Q: The target is a rhodanese domain-containing protein from Cytophagia: MQKNTFTDISLSEMQQLRSNTDTVVVDVRESWEFEEFNEGGINIPLADIRQKRDLLDPFQTIIVICTNGVRSKVAAMDYCRVPEWADKKILHVKGGIIESV

The starting binder is a nanobody, numbered sequentially along its chain: QVQLQESGGGLVQAGGSLRLSCAASGRTSSLAAIGWFRQAPGKEREFVTAILLKIDLTNYADSVKGRFTISRDNAKNTAYLQMNSLKPEDTAVYYCAGSETNTGFREPYFDYWGQGTQVTVSS

Co-folded model of the target and the binder:
Amino acid sequence: MQKNTFTDISLSEMQQLRSNTDTVVVDVRESWEFEEFNEGGINIPLADIRQKRDLLDPFQTIIVICTNGVRSKVAAMDYCRVPEWADKKILHVKGGIIESV
Amino acid sequence: QVQLQESGGGLVQAGGSLRLSCAASGRTSSLAAIGWFRQAPGKEREFVTAILLKIDLTNYADSVKGRFTISRDNAKNTAYLQMNSLKPEDTAVYYCAGSETNTGFREPYFDYWGQGTQVTVSS
Repeated sequence: MQKNTFTDISLSEMQQLRSNTDTVVVDVRESWEFEEFNEGGINIPLADIRQKRDLLDPFQTIIVICTNGVRSKVAAMDYCRVPEWADKKILHVKGGIIESV
Repeated sequence: QVQLQESGGGLVQAGGSLRLSCAASGRTSSLAAIGWFRQAPGKEREFVTAILLKIDLTNYADSVKGRFTISRDNAKNTAYLQMNSLKPEDTAVYYCAGSETNTGFREPYFDYWGQGTQVTVSS
């Protein structure tokens, strides 16, 4: 069974939802961007998301973020296509760190 | 709620080693991450390292990479900071911190803090 879509959320909703051991925030920006500033979570640059996919297996909810939502939308779409993850909730921060309201 | 208590601080000569412990008690099943921060006199508290408990993913500040190691003992609800090759600039109060979120570097995502333990590295 293939997951068809992810759900868009705000940055504010991300902060409310993440207080949960089964939820992880994945920032898909480059490491230098994450080190300069971030909204927490773990950093998996977009180019590495398939290579590092197994890190996310234990989480039931994956929230993906980047600067403005462009890179993270790509990651969210890729995560929705993982057959083993059909039961996971994939959430995307629309507008990212800078443009989300 | 969660209570955190550090131990293991002290005076050590440069090049030496110390191991800090952080004992967690209370509602420890709600913890997603444990970290260590430090604050030197006259400076802001800074991130040292953290571990995400579900996946054992660790992150280190550049200034301590290769010298410090975070670990934990699930059975004892205890996290450890092994500090090797200590330098005078490592002198600080070291704080254990806990979070209910899977978080890395930013202080606002750590909700629980210990009282701190002094580490002094003499030259």

A: All structures and binding effects discussed here come from computation rather than measurement.

Q: What does G104I in the binder's CDR3 do to affinity?

A: It raises predicted affinity. Glycine has no steady contact, whereas isoleucine rests against target I42 and forms a backbone hydrogen bond with target G41. Pairing two hydrophobic side chains plausibly anchors the loop. This variant becomes the template, the design on which further mutations are made.

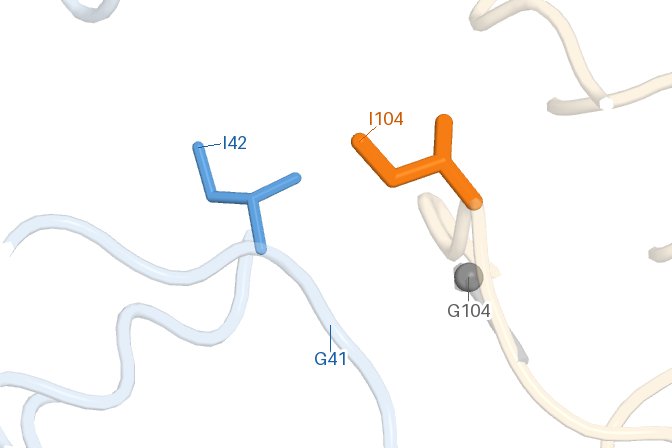
G104I beside target G41 and I42, with the old side chain gray, the new one orange and target residues blue. Throughout, dashed lines are the polar contacts of just the one model drawn; some don't hold up in repeat predictions, and the text doesn't count them.

Q: If T103L were the only difference from the template, would binding remain the same?

A: No, predicted binding falls sharply. This CDR3 threonine hydrogen-bonds to the backbone of target G41. Leucine is larger and lacks the hydroxyl, so it may fit poorly, but the variant cannot be placed reliably enough to tell.

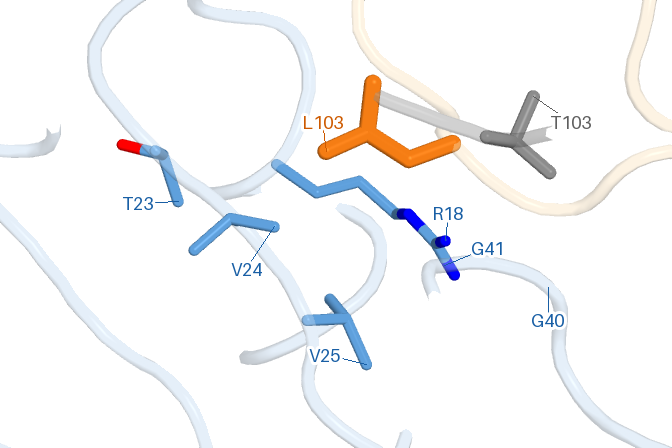
T103L laid onto the template's pose, with target R18, T23, V24, V25, G40 and G41.

Q: Which direction does binding move with P108R?

A: Upward in the predictions, so R108 joins the template. Proline has no lasting partner, while arginine reaches from CDR3 to form a salt bridge with target E39, the likely source of the gain. Binder T101 also picks up target S19, and binder F105 leaves target F34.

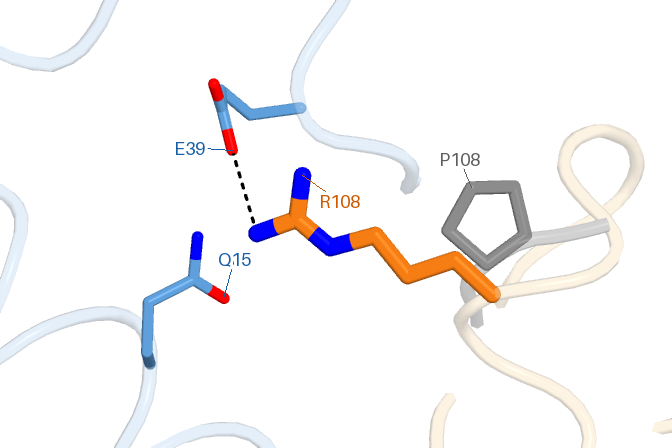
P108R with target Q15 and E39.

Q: What does the reversal I104G do to affinity now?

A: It greatly lowers predicted affinity, so I104 stays. Glycine makes a backbone hydrogen bond with target G41 but cannot cover target I42, suggesting that the side chain is what matters. Binder F105 also loses target N38, and binder Y109 loses a hydrogen bond to target E39.

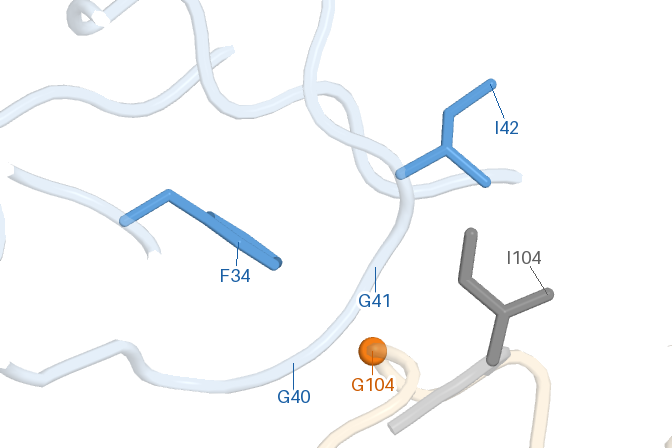
I104G with target F34, G40, G41 and I42.

Q: Would binding stay the same with K54W alone?

A: No, it is predicted to drop steeply. This CDR2 lysine lies against target T21, P58 and F59 and forms a salt bridge with target D22. Tryptophan leaves the binder without a dependable pose; lost charge and added bulk are both possible causes.

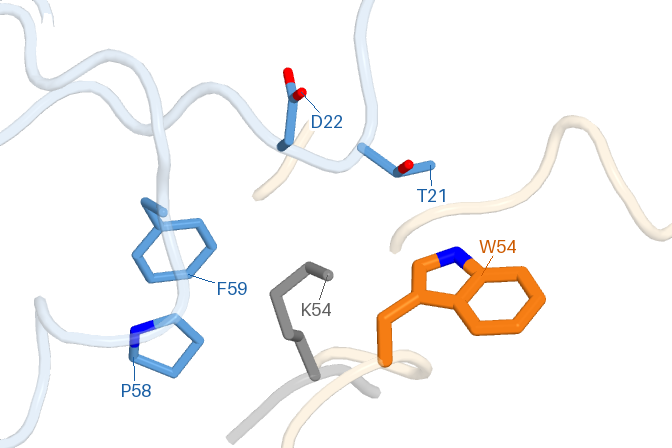
K54W with target T21, D22, P58 and F59.

Q: Which way does binding go with A32T in CDR1?

A: Downward, as modelled. Both residues touch target T21, but binder E100 loses its backbone hydrogen bond with target N20, and binder N102 loses target F59. New contacts from N102 to the N20 backbone and from binder F105 to target F34 apparently do not compensate. The larger side chain may nudge CDR3 aside.

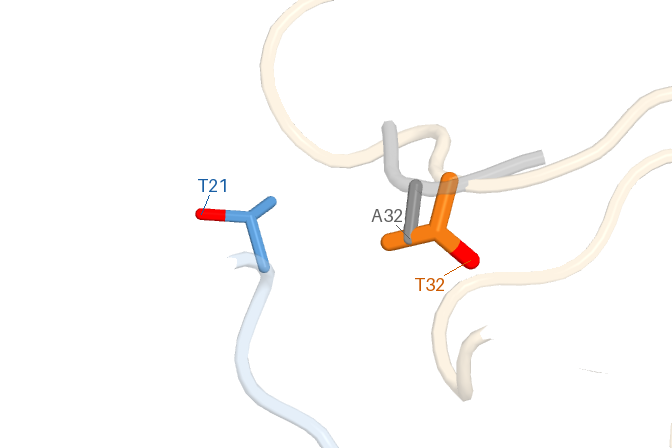
A32T with target T21.

Q: What do L31F and Y109R together do to affinity?

A: They lower predicted affinity substantially. Binder position 31 only grazes target T21 either way. In CDR3, tyrosine lies against target R18, E39 and G40. Arginine gives up that packing, gaining a hydrogen bond to target Q15 and a salt bridge with E39, but brings positive charge near R18. Binder T101 and I104 lose target S19 and I42 respectively, while binder F105 regains target F34. Repulsion and lost packing are plausible causes, though neither mutation is isolated.

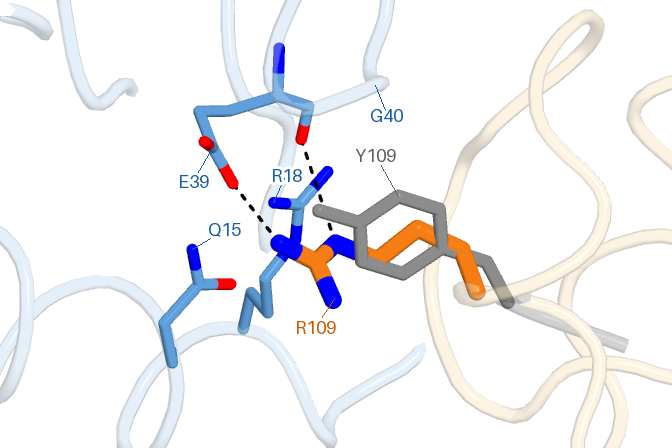
Y109R with target Q15, R18, E39 and G40.

Q: With only L31H changed, would binding hold steady?

A: No, computed binding decreases. Histidine, like leucine, hardly reaches target T21 from CDR1. Binder F105 loses target N38, but the contacts at the mutated position do not explain the decline.

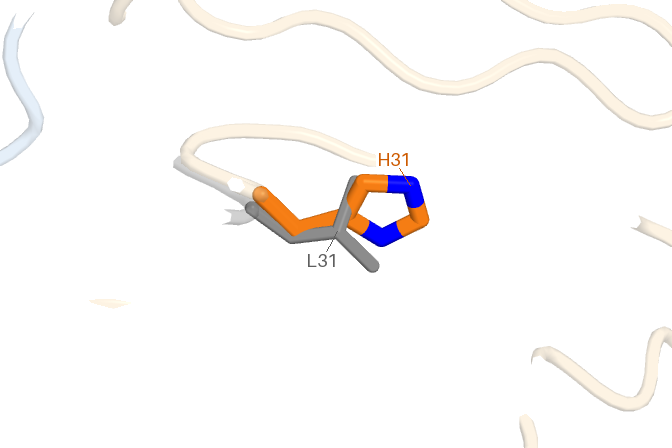
L31H, with no target residue close enough to be drawn.

Q: Where does binding move with T103S?

A: Nowhere much; the prediction stays about flat, and the template keeps T103. Both residues only brush target G40 and G41 here, though binder F105 loses target N38. Serine is small and retains a hydroxyl, which may be why it is tolerated where leucine is not.

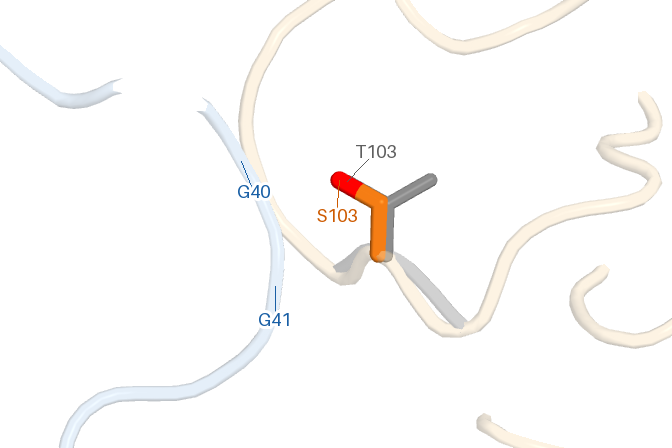
T103S with target G40 and G41.

Q: How does A32N affect affinity?

A: It lowers modelled affinity. Asparagine keeps alanine's contact with target T21 and adds a hydrogen bond to it, and binder F105 gains target F34. However, binder E100 loses its backbone bond with target N20, and binder T101 loses target S19. As with threonine, extra bulk seems to disturb the neighbouring loop.

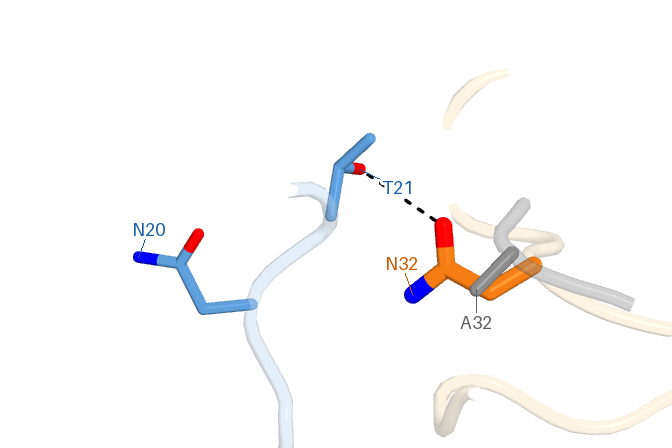
A32N with target N20 and T21.

Q: If L52V and T103K were the only differences, would binding be unchanged?

A: No, a large decrease is predicted. In the template, L52 in CDR2 skims target I42, and T103 skims target G40 and G41. The variant has no trustworthy placement. A long lysine at 103 could cause the same trouble as leucine, but L52V may contribute too.

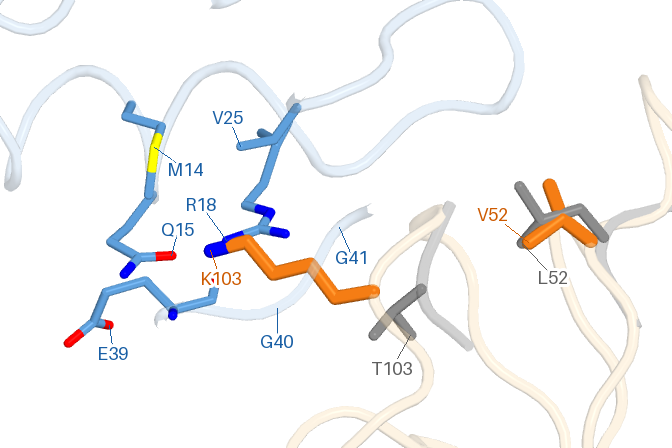
T103K and L52V laid onto the template's pose, with target M14, Q15, R18, V25, E39, G40 and G41.

Q: In which direction does N102H take binding?

A: Downward, by prediction. This CDR3 asparagine hydrogen-bonds to the backbones of target T21 and T23 while nestling against target V24 and F59. Histidine keeps most of this and leans on T21, but loses the T23 bond. Binder A32, E100 and T101 also lose contacts along target S19 to T21, although binder F105 gains target E35. The amide probably matches this stretch of backbone better than a ring does.

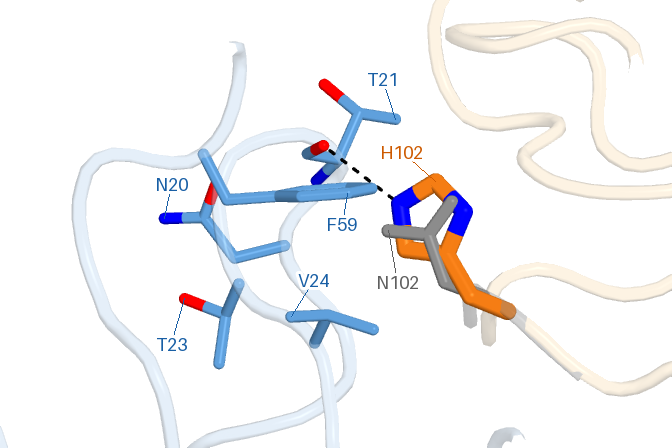
N102H with target N20, T21, T23, V24 and F59.

Q: What does L31M do to affinity?

A: Nothing meaningful; predicted affinity holds steady, and L31 stays. Methionine, like leucine, is a hydrophobic residue at the fringe of the interface, scarcely meeting target T21.

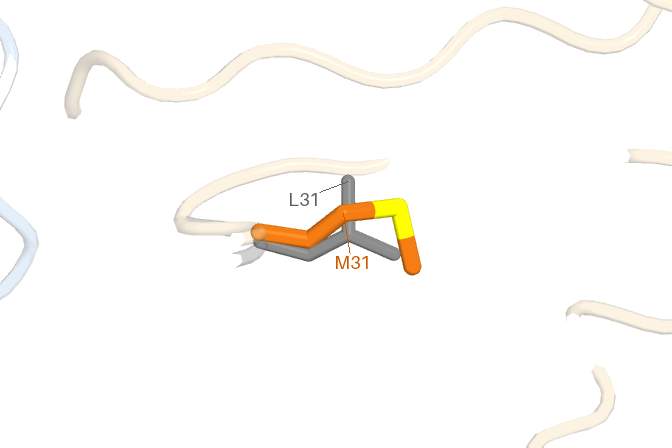
L31M, with no target residue near enough to be shown.

Q: Would R106F by itself leave binding the same?

A: No, binding is expected to weaken. The CDR3 arginine only brushes target F37 and N38, whereas phenylalanine settles against both, and binder F105 loses its own contact with N38. The adjacent rings may compete, or the positive charge may be useful near this acidic part of the target.

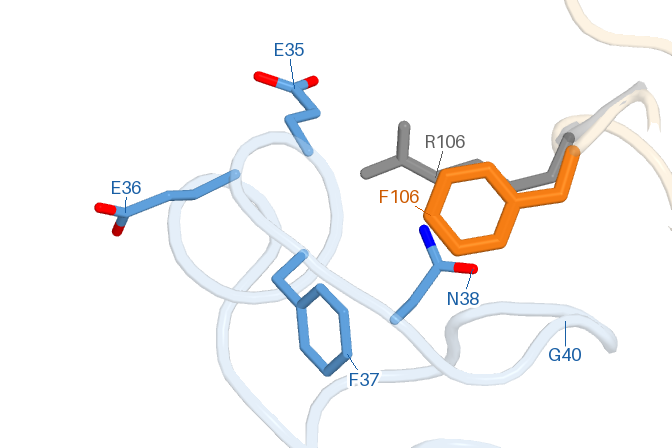
R106F with target E35, E36, F37, N38 and G40.

Q: Which direction does binding move with F105T and Y109F together?

A: Upward in the model, and both enter the template. At binder position 105, threonine trades phenylalanine's contact with target N38 for target F34 and G40. Binder F109 still covers target E39 and G40, without tyrosine's hydrogen bonds to E39 or its contact with target R18. The smaller residues may seat CDR3 better, but neither can take the credit alone.

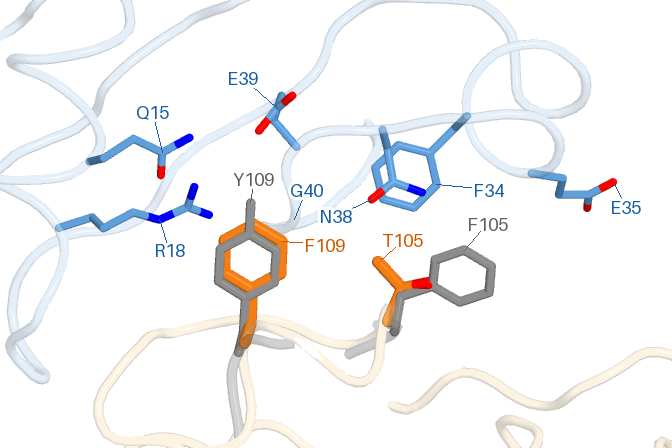
Y109F and F105T with target Q15, R18, F34, E35, N38, E39 and G40.

Q: What happens to affinity with T101I?

A: It stays about level in the predictions, so T101 remains. Isoleucine keeps threonine's contact with target R18 and adds target S19, while binder T103 settles against target G40. Binder E100 loses its backbone bond with target N20, perhaps cancelling those gains.

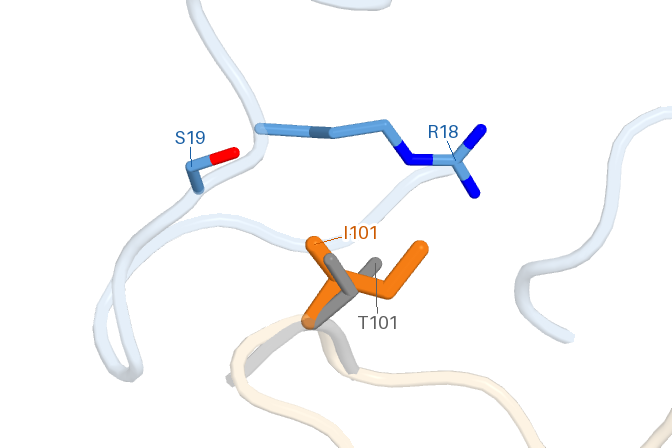
T101I with target R18 and S19.

Q: If S29F were the only change, would binding remain the same?

A: Yes, computed binding is about the same, and S29 is kept. Either residue at this CDR1 position makes only glancing contact with target T21, so the ring seems to find little to bury itself against.

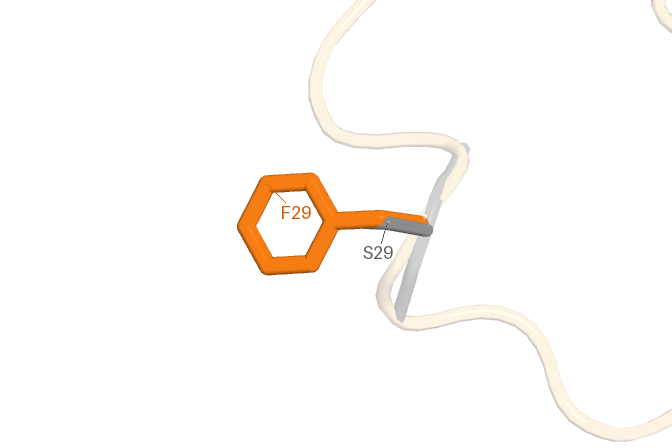
S29F, with no target residue close enough to be drawn.

Q: Which design is best overall?

A: The template carrying G104I, F105T, P108R and Y109F. It is predicted to bind far better than the start, with a confidently modelled interface. Its sequence is: QVQLQESGGGLVQAGGSLRLSCAASGRTSSLAAIGWFRQAPGKEREFVTAILLKIDLTNYADSVKGRFTISRDNAKNTAYLQMNSLKPEDTAVYYCAGSETNTITRERFFDYWGQGTQVTVSS

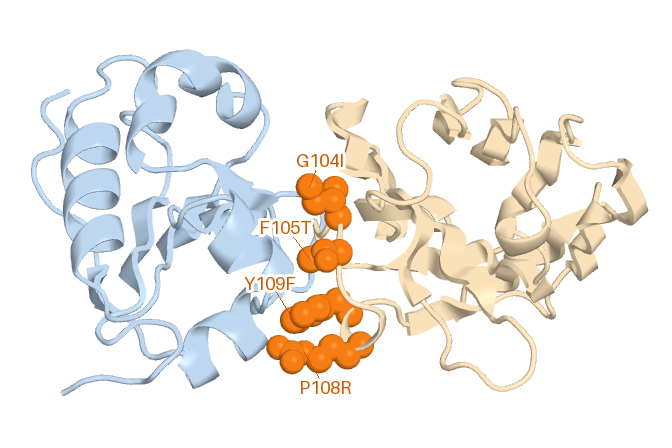
The whole final complex, with the target pale blue, the binder pale orange and side chains that differ from the start as orange spheres.

Q: What does this target want from a binder?

A: The predictions favor a CDR3 that combines bonds to the target's backbone with close packing. That means asparagine at 102 for target T21 and T23, a small hydroxyl-bearing residue at 103 near target G41, hydrophobic isoleucine at 104 on target I42, and arginine at 108 opposite target E39. Threonine at 105 and phenylalanine at 109 are favored as a pair around target G40. In CDR2, K54 pairs with target D22 and joins binder I55 against target P58 and F59, while in CDR1 a small alanine at 32 suits target T21.

The predictions disfavor extra bulk at binder positions 32 and 103, glycine at 104, histidine at 31 or 102, tryptophan at 54 and phenylalanine at 106. More tentatively, they argue against positive charge beside target R18. An added contact is not enough in itself, since several variants gain one while neighbouring residues lose theirs, and their predicted binding is no better or is worse.